# Nanobody variants against a bacterial DUF4258 domain-containing protein

The nanobody covers a surface of this bacterial DUF4258 domain-containing protein built mainly from strands, with a helix and loops at its edges. Exposed phenylalanines lie there beside a cluster of acidic side chains.

Target sequence: MSKIGVHPRVARRHPEVTPEDVAAAMRGMISYRQRPTGEWLAVGLDGRGRLIELVYQYDEEDDFFFVFHGMTPPSGKTLRELGLER

Starting nanobody: EVQLVESGGGVVQPGGSLRLSCAASGFTLGNSNMYWYRQAAGIERELIASIFPDGDTNYVDSVKGRFTISRDNSENTMYLQMNSLRAEDTGLYYCAAKIYTITGVYKYWGQGTLVTVSS

Predicted structure:
Amino acid sequence: MSKIGVHPRVARRHPEVTPEDVAAAMRGMISYRQRPTGEWLAVGLDGRGRLIELVYQYDEEDDFFFVFHGMTPPSGKTLRELGLER
Amino acid sequence: EVQLVESGGGVVQPGGSLRLSCAASGFTLGNSNMYWYRQAAGIERELIASIFPDGDTNYVDSVKGRFTISRDNSENTMYLQMNSLRAEDTGLYYCAAKIYTITGVYKYWGQGTLVTVSS
Repeated sequence: MSKIGVHPRVARRHPEVTPEDVAAAMRGMISYRQRPTGEWLAVGLDGRGRLIELVYQYDEEDDFFFVFHGMTPPSGKTLRELGLER
Repeated sequence: EVQLVESGGGVVQPGGSLRLSCAASGFTLGNSNMYWYRQAAGIERELIASIFPDGDTNYVDSVKGRFTISRDNSENTMYLQMNSLRAEDTGLYYCAAKIYTITGVYKYWGQGTLVTVSS
């Protein structure tokens, strides 16, 4: 199973999203897209059924995800970008 | 500037022990994936041990049970404890770091420290 790292800023900026919540959302990812600047944008379901907006890098060589941003609920902009908006 | 400086290499007899150090500057070691590689003469550099920010470690089979990677975040230093050394462990030992940013993954290398296992 891939390893997941979480930047300390995630919980600092969004205390309601713990590193465990981020890891669950990464494993429960429902949509994702790589931005032109190289980072990935995604939305995933955490262990509590919340949609978590995620920004991360993927290191293919080590099969390692490093998450810089996690927020709930996802912004309207994120939902539109990922095609999840009604 | 990111720097990695290895130390602790030397000459030891088979069955002996050495402890290598990798002093990091310019970044927080505990937030990075850290690695030990080794290179024997005429062979490609091989990854031998990894330590992740959460403290998880990985080892290649040839060193498992004999080598231990660790770190001291207050000293910003990584270590490799090498026990039960064998002739085939002879080589240059490098530390490396992967630093993750939003736009990319950047890998940095130390200059290496020589380990010679000789009877």

Every structure and binding effect described here is predicted by computation, not measured. Residues are numbered sequentially along each chain, without an antibody numbering scheme. Each step mutates the parent, the best design so far, and is compared with it.

1. K98F/I102A ranks far worse than the starting design. In the parent's CDR3, Lys98 forms salt bridges with target Asp59, Glu61 and Asp62, while Ile102 rests against target Glu39 and Phe68. The variant cannot be placed reliably on the target. Both the lost charge and the smaller side chain at 102 could contribute.

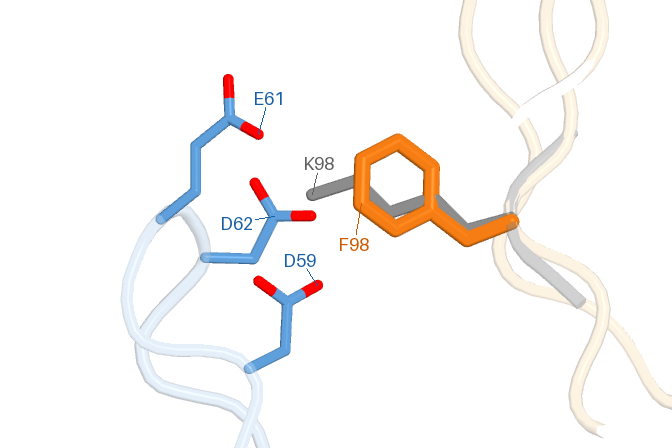
K98F, laid onto the parent's pose, with the old side chain gray, the new one orange, and target Asp59, Glu61 and Asp62 blue. Throughout, dashed lines are the polar contacts of just the one model drawn; the discussion ignores those that don't recur across predictions.

2. F52R/G104E leaves the ranking about level and is not kept. In CDR2, Arg52 lies against target Lys3 and Phe64 as phenylalanine does, and binder position 104 still only grazes target Gln57. Binder Thr103 and Val105 gain contacts while Tyr35 loses its packing against target Asp62, changes that may offset one another.

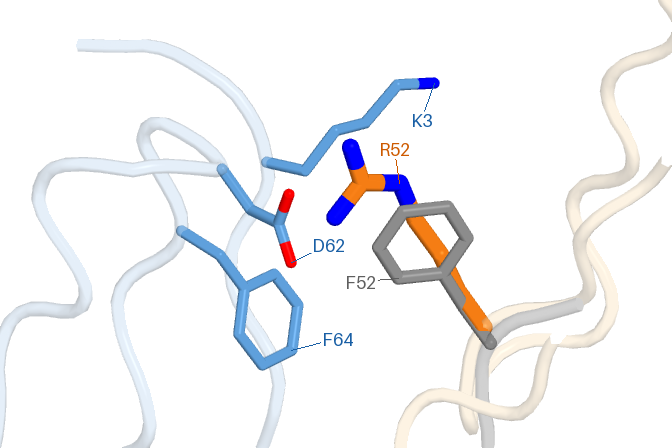
F52R beside target Lys3, Asp62 and Phe64.

3. Y100I/I102H is predicted to destabilize the complex. The parent's Tyr100 hydrogen-bonds to target Asp59 and sets its ring against target Phe64 and Phe66. No dependable binding geometry emerges for the variant. Removing a ring from this aromatic patch is a plausible cost, though the histidine may share responsibility.

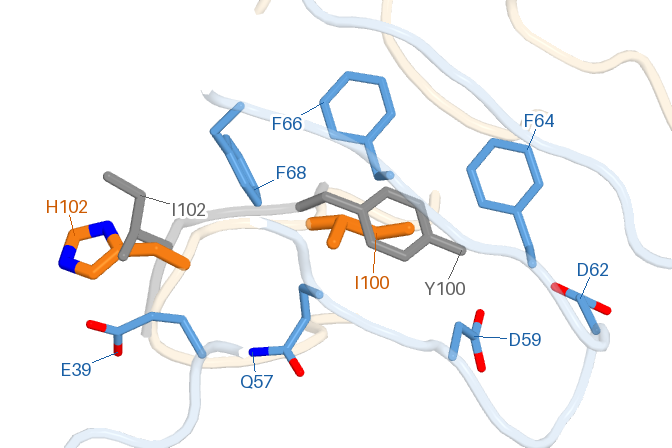
Y100I/I102H with target Glu39, Asp59, Phe64, Phe66 and Phe68.

4. G104D/V105I ranks better and becomes the parent. In CDR3, Val105 scarcely reaches target Asp59, whereas the larger Ile105 packs against it. Binder Asp104, like the glycine before it, only brushes target Gln57. The added packing may explain the gain, but neither mutation is tested alone.

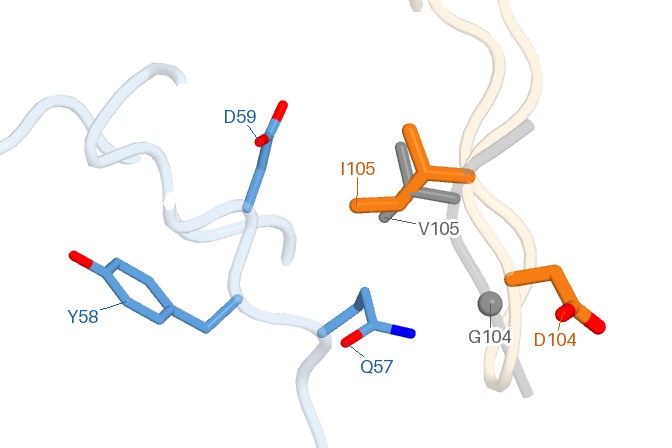
G104D/V105I beside target Gln57, Tyr58 and Asp59.

5. With N33E/I102T, the design ranks far worse. In the parent, CDR1 Asn33 touches target Phe64, and Ile102 contacts target Glu39, Val55 and Phe68. The variant's placement is too uncertain to assign contacts. A negative charge near the acidic cluster could be unfavorable, as could shortening the side chain at 102.

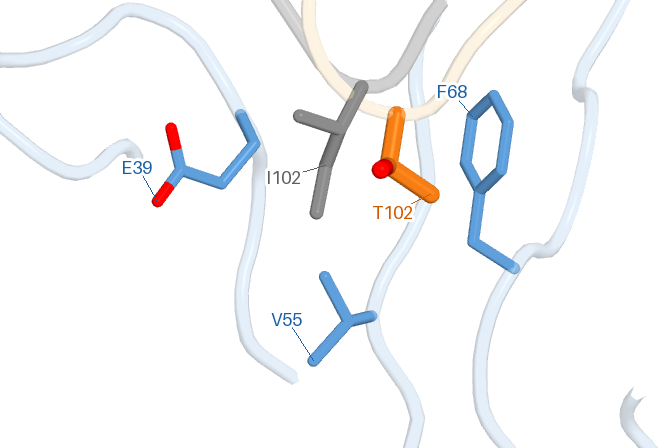
I102T, laid onto the parent's pose, with target Glu39, Val55 and Phe68.

6. N31L/Y100F is predicted to stabilize the complex, and both mutations are carried forward. In CDR1, Asn31 hardly meets the target, but Leu31 fits against its His7, Pro8 and Phe66. Binder Phe100 gives up the hydrogen bond to target Asp59, retains the ring's packing and also reaches target Phe68. Binder Phe52 and Pro53 gain contacts too. Together, the mutations appear to cover the aromatic patch more fully.

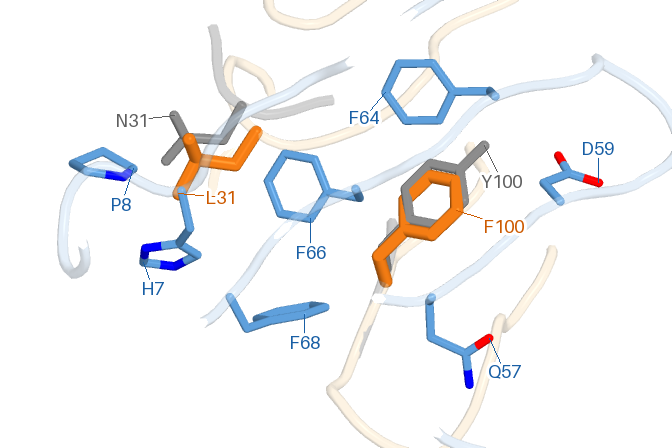
N31L/Y100F with target His7, Pro8, Asp59, Phe64, Phe66 and Phe68.

7. L31F ranks far worse. Binder Phe31 keeps the contact with target Pro8 but loses those that leucine makes with His7 and Phe66. As the only mutation, it suggests that shape matters here: a flat, rigid ring seems unable to fit where the branched chain does.

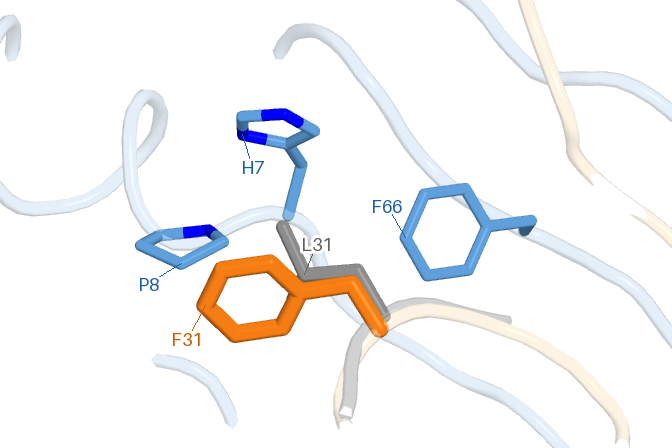
L31F beside target His7, Pro8 and Phe66.

8. T103Q makes no appreciable difference to the ranking, so the parent stays. Either residue at this CDR3 position leans on target Thr37 and hydrogen-bonds through the backbone to target Gln57. Such a bond needs no particular side chain, which may explain the tolerance.

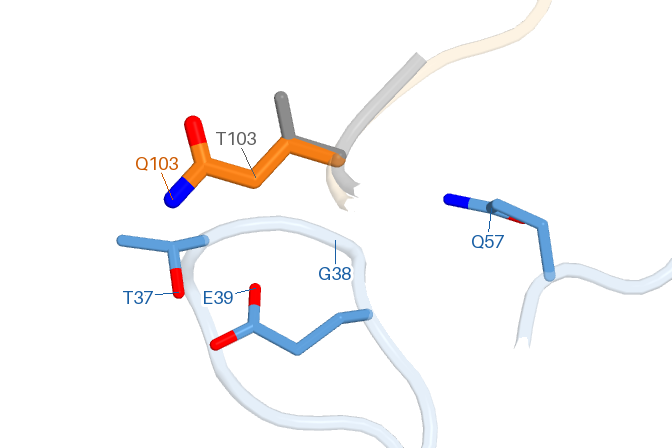
T103Q with target Thr37, Gly38, Glu39 and Gln57.

9. F100W/I102F is predicted to destabilize the complex greatly. Binder Trp100 trades contact with target Phe68 for Gln57, while Phe102 keeps the isoleucine's partners and adds target Val55. Binder Asn33 leaves target Phe64 and hydrogen-bonds to Asp62. Enlarging two nearby residues may crowd CDR3, but the contacts alone do not explain so large a loss.

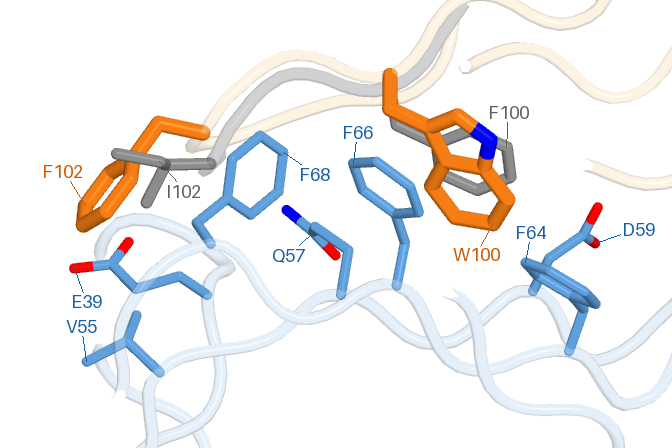
F100W/I102F with target Val55, Gln57, Phe64, Phe66 and Phe68.

10. K98R/T101L ranks worse. Binder Arg98 keeps the salt bridges to target Asp59 and Glu61 but not the one to Asp62, and binder Phe100 loses contact with target Phe68. CDR3 position 101 remains marginal to the interface. Lysine may suit the geometry of the acidic cluster better than arginine, although an effect of Leu101 is not excluded.

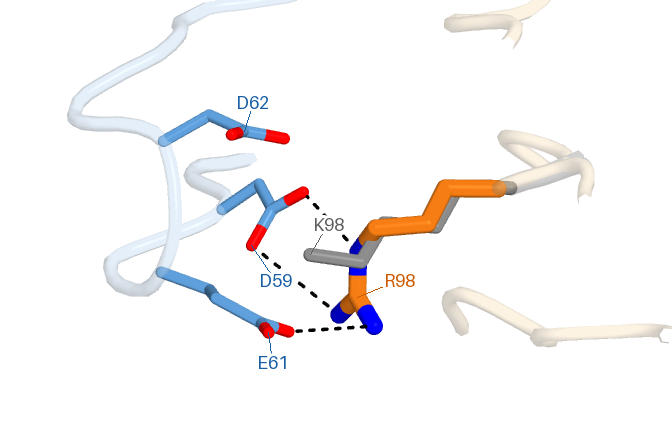
K98R beside target Asp59, Glu61 and Asp62.

11. F52W/I102E ranks about the same as the parent and is not adopted. Binder Trp52 keeps the phenylalanine's partners. Glu102 stops packing against target Glu39 but forms a salt bridge with target Arg9, retaining the contacts with Phe68 and Gln57. The new charge pair may compensate for lost packing, including that of binder Tyr35 and Pro53.

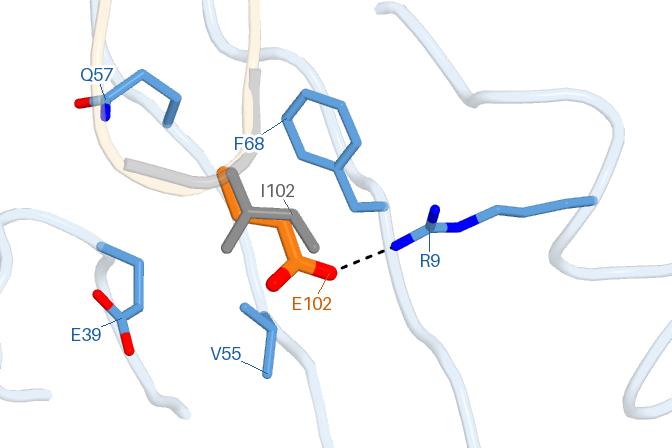
I102E with target Arg9, Glu39, Val55, Gln57 and Phe68.

12. For I102Y/D104L, the prediction is a less stable complex. Binder Tyr102 hydrogen-bonds to target Arg9 and packs against Arg9, Val55 and Phe68, but no longer against Glu39. Binder Phe100 loses target Phe68, and Leu104 only skims target Gln57, as the aspartate does. A hydrophobic side chain with little to pack against may be a cost, though the contacts do not settle the cause.

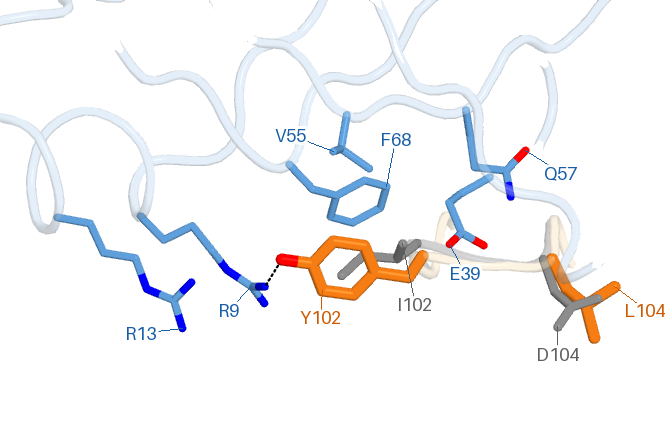
I102Y/D104L with target Arg9, Glu39, Val55, Gln57 and Phe68.

13. N33W/D56W ranks far worse. The parent's CDR2 Asp56 forms a salt bridge with target Lys3, whereas Trp56 finds no lasting contact. Binder Trp33 still touches target Phe64, but Tyr35 and Phe52 stop packing against target Asp62. The missing charge pair, the bulk at 33, or both may be responsible.

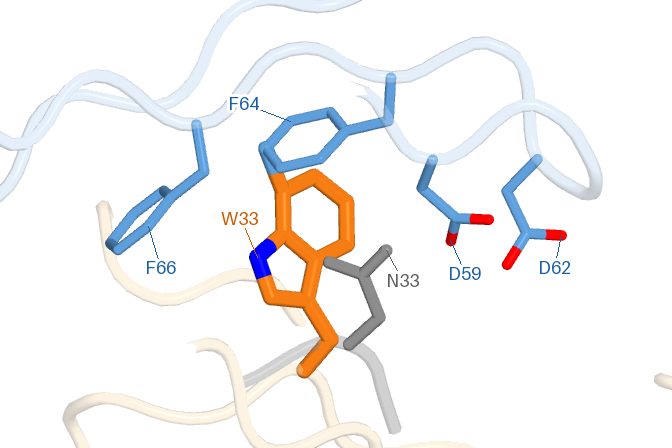
N33W beside target Asp59, Asp62, Phe64 and Phe66.

14. K98N is predicted to destabilize the complex severely. A short, neutral asparagine cannot reproduce the salt bridges from binder Lys98 to target Asp59, Glu61 and Asp62, and the variant has no reliably modelled position on the target. This single mutation points to the lysine as an anchor, consistent with steps 1 and 10.

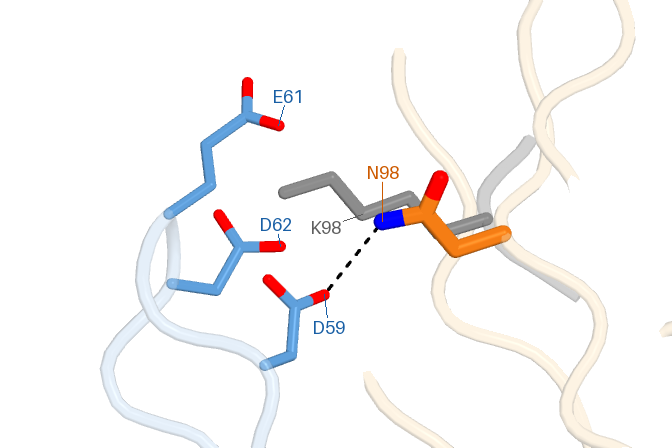
K98N beside target Asp59, Glu61 and Asp62.

15. I102W/D104G ranks better, giving a new parent. Binder Trp102 preserves the isoleucine's contacts, extends to target Val55 and His69, and hydrogen-bonds to target Glu39. Position 104 returns to glycine and remains peripheral. The gain comes although binder Phe100 loses target Phe68 and Thr103 loses its backbone bond to target Gln57. A broad ring with a hydrogen-bond donor plausibly suits this partly polar site, but the glycine may also help.

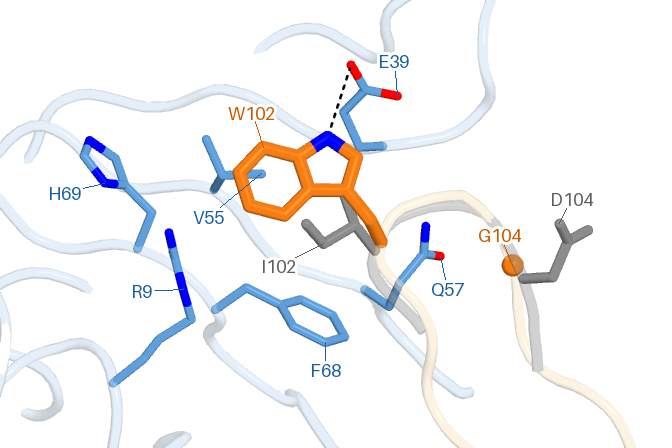
I102W/D104G with target Glu39, Val55, Gln57, Phe68 and His69.

16. N33I is predicted to stabilize the complex and is kept. Binder Ile33 maintains the asparagine's contact with target Phe64 and adds packing against Asp62, while binder Pro53 loses contact with target Phe66. A nonpolar side chain of moderate size seems to fit this edge of the aromatic patch.

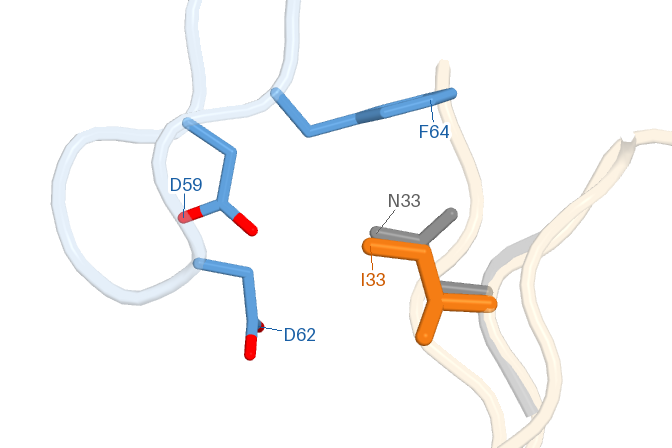
N33I beside target Asp59, Asp62 and Phe64.

17. L31K/F52Y ranks far worse than the parent. Binder Lys31 still meets target His7 and Pro8 but loses Phe66, and Tyr52 retains target Lys3 and Phe64 but loses Asp62. The loss of Phe66 echoes step 7, although here the two mutations' effects cannot be separated.

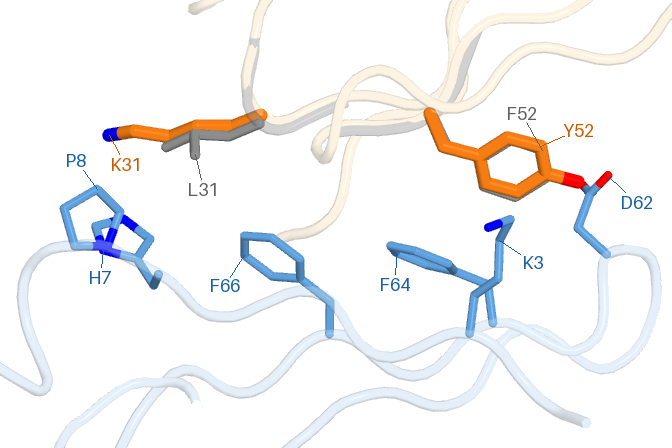
L31K/F52Y with target Lys3, His7, Pro8, Asp62, Phe64 and Phe66.

The best design overall comes from step 16. It differs from the start by N31L/N33I/Y100F/I102W/V105I, ranks far better, and has a confidently predicted interface.

Final nanobody: EVQLVESGGGVVQPGGSLRLSCAASGFTLGLSIMYWYRQAAGIERELIASIFPDGDTNYVDSVKGRFTISRDNSENTMYLQMNSLRAEDTGLYYCAAKIFTWTGIYKYWGQGTLVTVSS

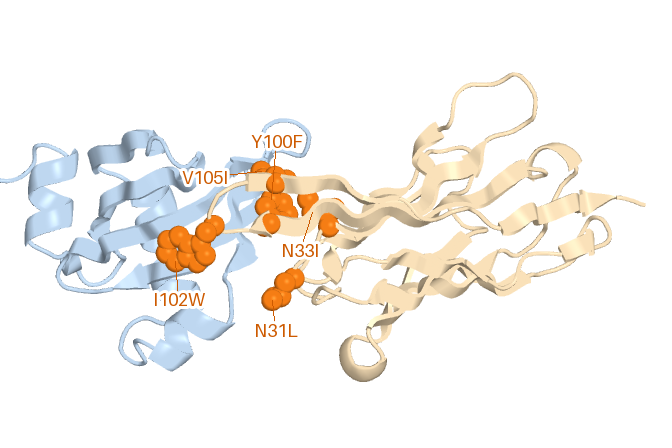
The final complex, with the target pale blue, the binder pale orange, and side chains that differ from the start as orange spheres.

Against this target, the predictions favor nonpolar coverage of the exposed phenylalanines, flanked by complementary charges. Binder position 98 calls for lysine, which pairs with target Asp59, Glu61 and Asp62. In the final model, binder Tyr35 also hydrogen-bonds to Asp62, and binder Asp54 and Asp56 pair with target Lys3. Medium-sized, branched side chains are preferred in CDR1: leucine at 31 against target His7, Pro8 and Phe66, and isoleucine at 33 against target Asp62 and Phe64.

In CDR3, the favored combination places Phe100 over target Phe64 and Phe66, Trp102 against target Glu39, Val55, Phe68 and His69, and Ile105 against target Gln57 and Asp59. Support for these three comes only from paired mutations. Binder position 103 tolerates glutamine, 104 makes little contact, and 52 accepts arginine or tryptophan in the pairs tried.

The clearest changes to avoid are removing the positive charge at 98 and putting phenylalanine at 31. Paired mutations also argue, less directly, against lysine at 31, glutamate or tryptophan at 33, losing the acid at 56, and isoleucine or tryptophan at 100.